Q: An exposed phenylalanine marks the binding site on this target, the secretion system C-terminal sorting domain-containing protein of Salinivirga cyanobacteriivorans.

The target sequence is: MKGKIAVNPATSVPSEPTFDFTIYPNPAPRGYVTVAVPHTDGQNKVLKLYNALGQIMRTETFSSEAITVNTGLSAGAYFITVRSGEFMRSRKLEIFR

The starting minibinder, 89 residues long, is: PRELLEKLRRYRPKFIPSDDEPVFNAFLYVQENFDLYLGGGRLSRRVKRRALRKLRKLRRTVRRAYREEEAREFIDLLEELMRVIRRLR

How are candidates judged?

A: Each is compared with the incumbent, the best design so far. All structures and outcomes come from computation, not from experiment.

Q: Does predicted binding go down after Y29E/L36K?

A: Yes, steeply. In the binder's second helix, Tyr29 rests on target Met88 and Leu36 on target Arg83, whereas the candidate finds no reliable placement. A charge against methionine, or lysine beside arginine, may be unfavorable, but the effects cannot be separated.

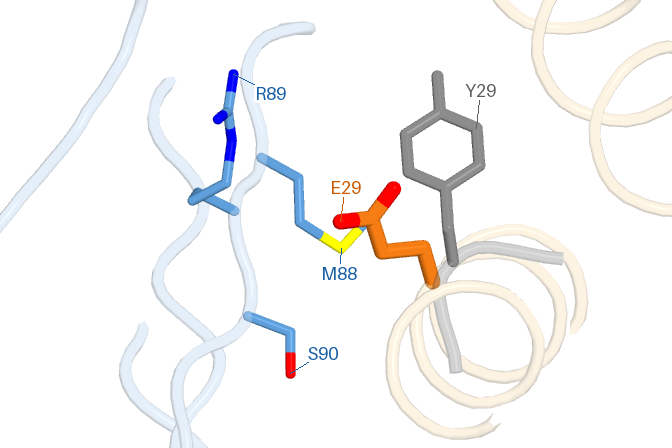
Y29E near target Met88, Arg89 and Ser90, with the old side chain gray, the new one orange and target residues blue. These views use one predicted model apiece and draw its polar contacts as dashes; the text follows the consensus of the predictions, so the two can differ.

Q: What would you anticipate from S18P/L77V?

A: An improvement in predicted binding, making this the incumbent. Pro18, in a binder loop, lies against target Ala52 and Phe79 just as serine does, and position 77 in the fourth helix has no steady target contact either way. Proline might stiffen the loop, though either substitution could be responsible.

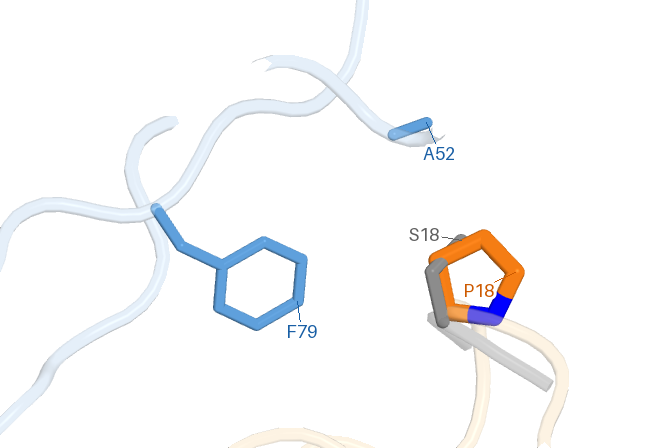
S18P beside target Ala52 and Phe79.

Q: Is P18I/L28Y/E32L expected to bind more tightly or more loosely?

A: Far more loosely, with no dependable pose. Besides altering the loop, it replaces binder Leu28, nestled against target Tyr50, Phe79 and Thr81, and binder Glu32, which hydrogen-bonds to Tyr50 and Thr81 and pairs with target Arg83. Leucine cannot supply those polar bonds, and tyrosine may fit poorly at 28.

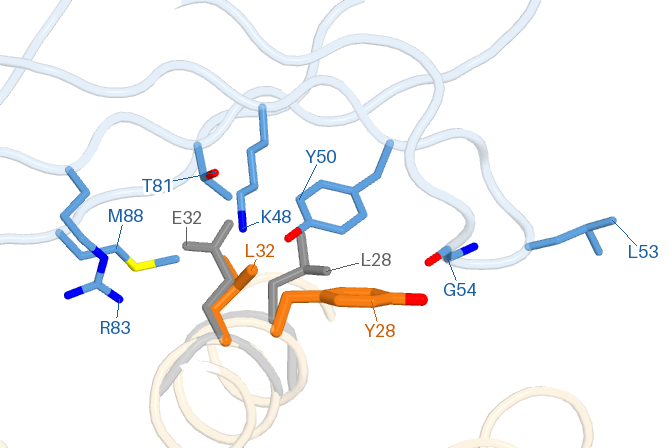
E32L and L28Y laid onto the earlier pose, near target Tyr50, Thr81 and Arg83.

Q: How does E21N affect the computed favorability of binding?

A: It falls sharply. Glu21, in the binder's second helix, leans on target Lys92 and hydrogen-bonds to its backbone. Asparagine keeps no steady contact, perhaps for lack of reach, and binder Asn25 also loses its packing and backbone bond with target Ser90.

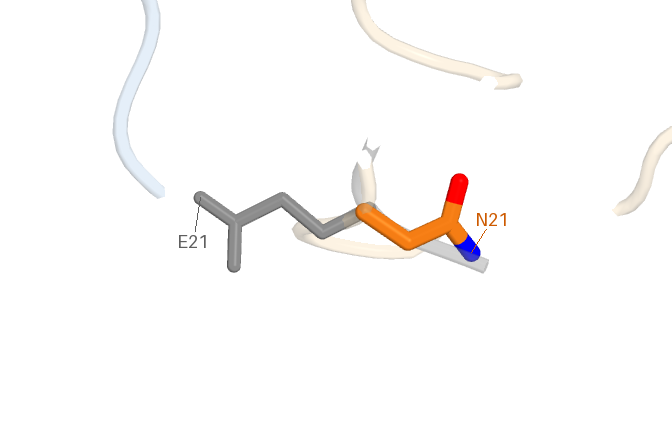
E21N, with the old binder laid onto the new pose.

Q: Does E21W/F24W give better predicted affinity than the incumbent?

A: No, poorer. The tryptophans touch more of the target, Trp21 adding Phe79, Ser90 and Arg91, and Trp24 adding Ala52 and Gly54. Yet the hydrogen bonds to the target backbone at Lys92 and Ser90 disappear, suggesting that extra bulk does not repay their loss.

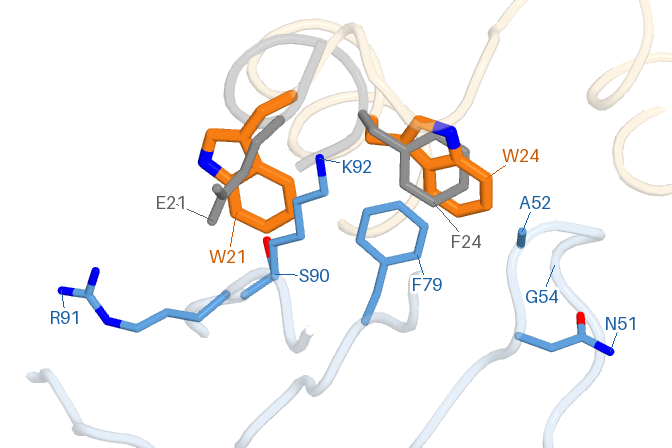
E21W and F24W near target Ala52, Phe79, Ser90 and Lys92.

Q: Does modelled binding drop with P18R/N25R/R46K?

A: Yes, greatly. Binder Arg18 loses target Phe79, and Arg25 brings positive charge close to target Arg91. In the third helix, Lys46 only grazes target Glu86, where arginine forms salt bridges with Glu16 and Glu86. Any of these could contribute.

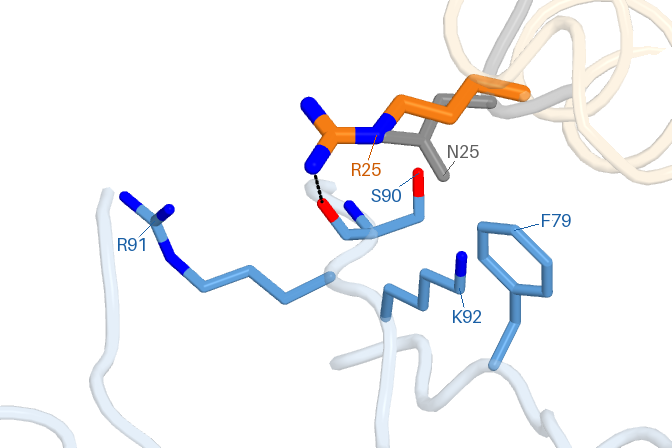
N25R near target Phe79, Ser90 and Arg91.

Q: What should I expect from L28M?

A: A large decline in predicted binding. Methionine keeps target Tyr50 but trades Phe79 and Thr81 for Ser90, and binder Glu32 loses its hydrogen bond to Thr81. Both side chains are hydrophobic, so shape seems to matter here.

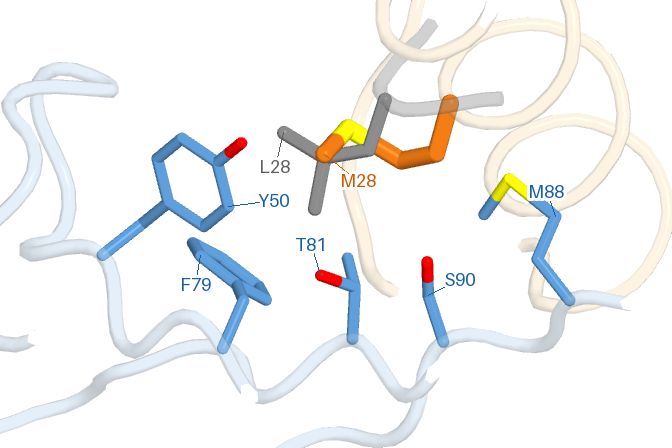
L28M among target Tyr50, Phe79, Thr81 and Ser90.

Q: Is P18K/L28I modelled as tighter or looser than the incumbent?

A: Much looser, and its placement is too uncertain to describe new contacts. Both replaced residues touch target Phe79. Isoleucine branches nearer the backbone than leucine and may fit badly, but the lysine could also be responsible.

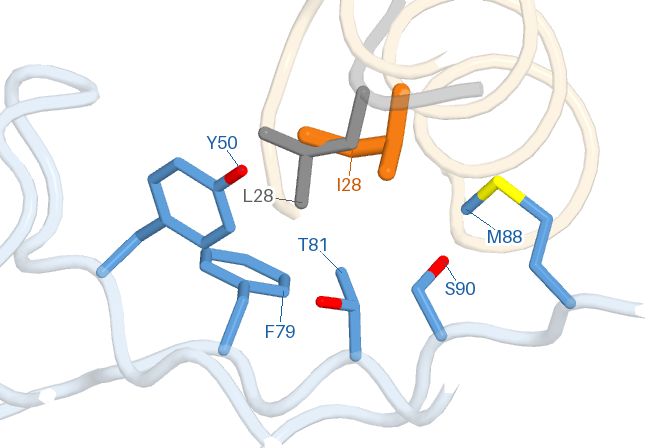
L28I near target Tyr50, Phe79 and Thr81.

Q: What does F27Y do to the favorability of binding?

A: It goes up in the prediction, and this candidate becomes the incumbent. Neither ring at this second-helix position steadily touches the target, and binder Arg50 loses a salt bridge to target Glu16. The contacts do not explain the gain.

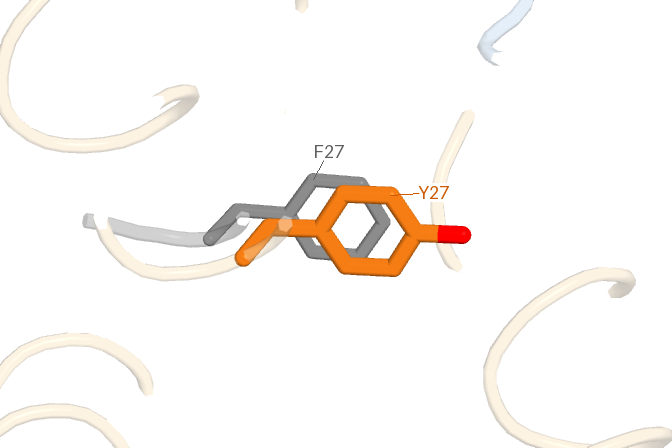
F27Y on the binder, with no target residue close enough to draw.

Q: Does S44E improve predicted affinity?

A: No, it is far poorer. Ser44, in a binder loop, hydrogen-bonds to target Glu86, which the new glutamate hardly reaches. Replacing a hydroxyl donor with a like charge probably spoils the pairing.

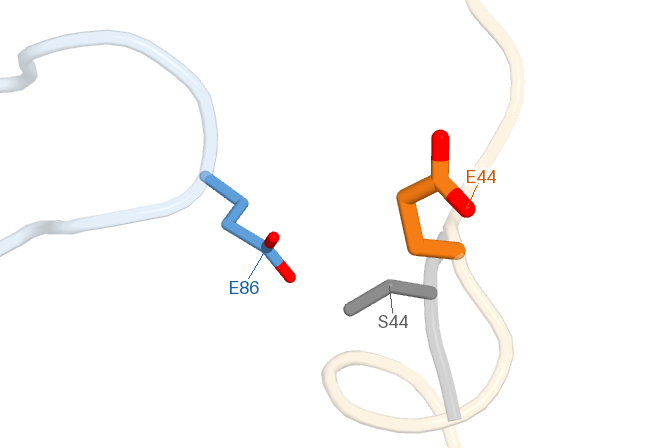
S44E beside target Glu86.

Q: Does E32M lower computed binding?

A: Yes, severely, leaving no trustworthy pose. Methionine is similar in length to glutamate but cannot reproduce its hydrogen bonds to target Tyr50 and Thr81 or its salt bridge to Arg83. As a lone substitution, it suggests that this polar network anchors the binder.

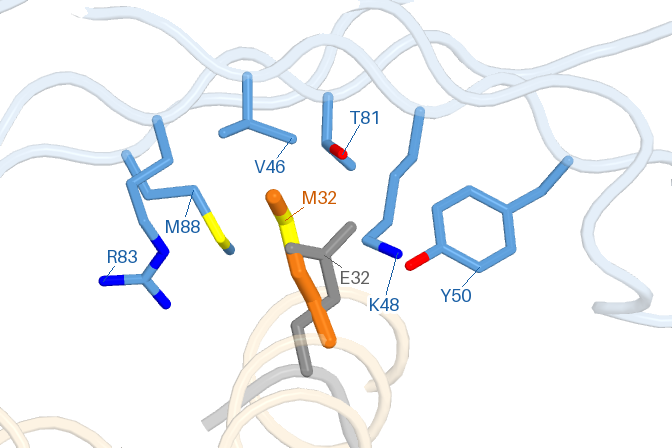
E32M near target Tyr50, Thr81, Arg83 and Met88.

Q: What outcome would you anticipate for R12K/P18A/K57I?

A: Stronger predicted binding, so all three are carried forward. In the first helix, Lys12 hydrogen-bonds to the target backbone at Ala52 instead of Leu53, and lies along Leu53 and Gly54. Binder Ala18 keeps Ala52 but loses Phe79, while position 57 still has no steady contact. Binder Pro13, Phe24 and Gln31 gain contacts with target Leu53, Ala52 and Tyr50, respectively. A closer fit around this target loop may explain the gain, though no substitution is isolated.

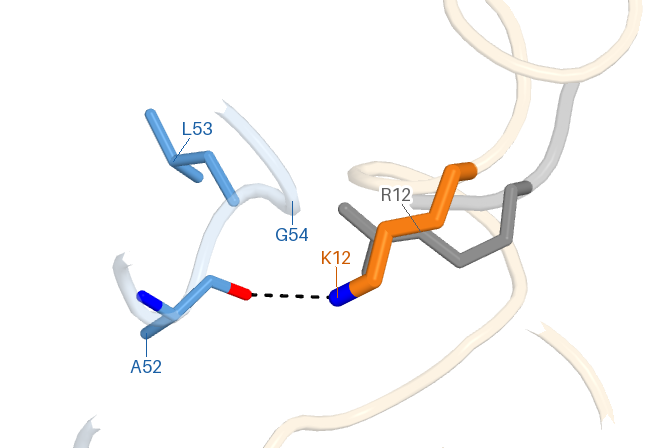
R12K beside target Ala52, Leu53 and Gly54.

Q: Should K12V/F15H/D19Y bind more tightly or more loosely?

A: More loosely, by prediction. Val12 merely brushes target Leu53, without lysine's bond to Ala52, and binder Gln31 loses its bond to target Tyr50. Binder positions 15 and 19 have little or no contact before or after, so position 12 is a plausible but unproven cause.

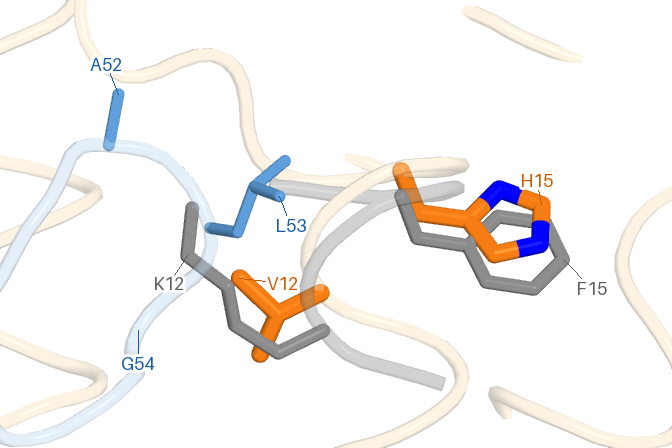
K12V and F15H with target Ala52, Leu53 and Gly54.

Q: How does computed favorability respond to P13E/F24M?

A: It goes down. Glu13 touches target Leu53 as proline does, but Met24 keeps only Phe79, losing Ala52, and binder Lys12 slips off target Gly54. Losing either the aromatic face or proline's rigidity might account for it.

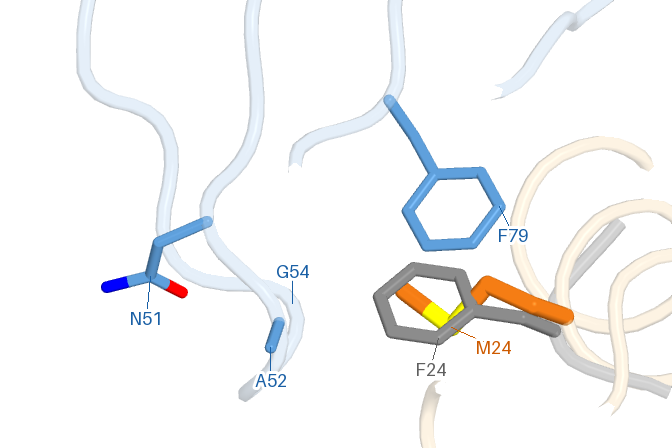
F24M near target Ala52, Gly54 and Phe79.

Q: Does N25H give better predicted affinity?

A: No, about equal, so the incumbent stays. Histidine retains the hydrogen bond to target Ser90 and adds contact with Phe79 and Arg91. Meanwhile binder Glu21 leaves Phe79 and swaps its backbone bond with target Lys92 for a salt bridge. The gains and losses may cancel.

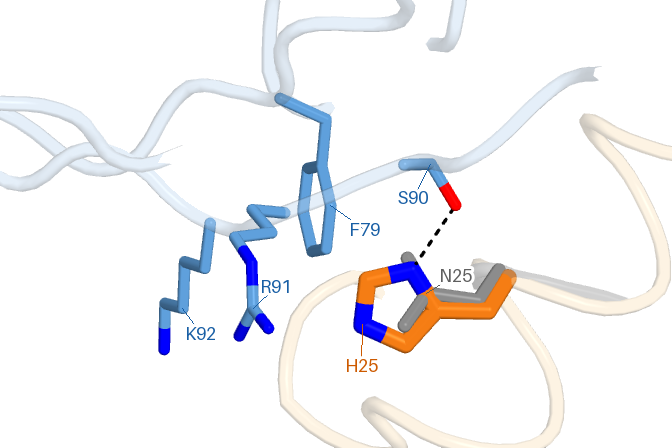
N25H near target Phe79, Ser90, Arg91 and Lys92.

Q: Does predicted binding fall after L28V?

A: Yes, by a lot. Valine touches target Tyr50, Thr81 and Met88 but misses Phe79. Binder Gln31 loses its hydrogen bond to Tyr50, and Glu32 its bond to Thr81. As with methionine, the result suggests that leucine's shape both reaches Phe79 and seats its polar neighbors.

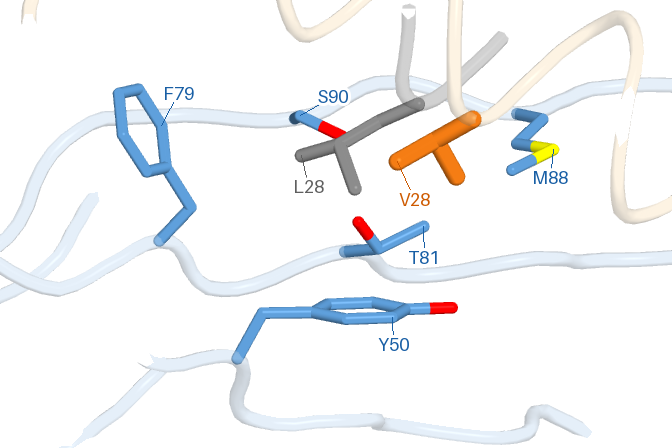
L28V among target Tyr50, Phe79, Thr81 and Met88.

Q: Which design is best overall?

A: The one carrying R12K/S18A/F27Y/K57I/L77V relative to the start. It is predicted to bind far better than the starting design, with a confidently modelled interface.

Its sequence is: PRELLEKLRRYKPKFIPADDEPVFNAYLYVQENFDLYLGGGRLSRRVKRRALRKLRILRRTVRRAYREEEAREFIDVLEELMRVIRRLR

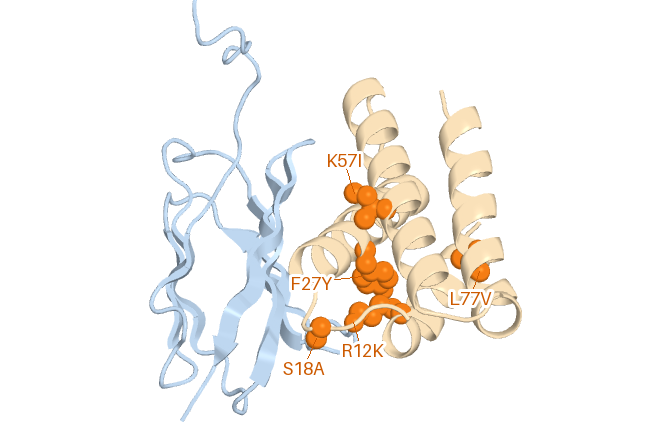
The final complex, with the target pale blue, the binder pale orange and side chains that differ from the start as orange spheres.

Q: What does this target want from a binder?

A: The predictions favor a helix laid against the target's strands, with leucine at 28 against Tyr50, Phe79 and Thr81, and glutamate at 32 bonding to Tyr50, Thr81 and Arg83. They also favor glutamate at 21 reaching target Lys92, asparagine or histidine at 25 bonding to target Ser90, and serine at 44 for target Glu86. Tyrosine beats phenylalanine at 27 for unclear reasons.

Less certainly, since they change only alongside others, binder Lys12 and Phe24 suit the target loop around Ala52, binder Tyr29 suits Met88, binder Arg46 suits Glu16, and a compact residue suits position 18. The predictions argue against reshaping Leu28, making position 32 nonpolar, shortening Glu21, placing like charges together, or adding bulk at the cost of hydrogen bonds.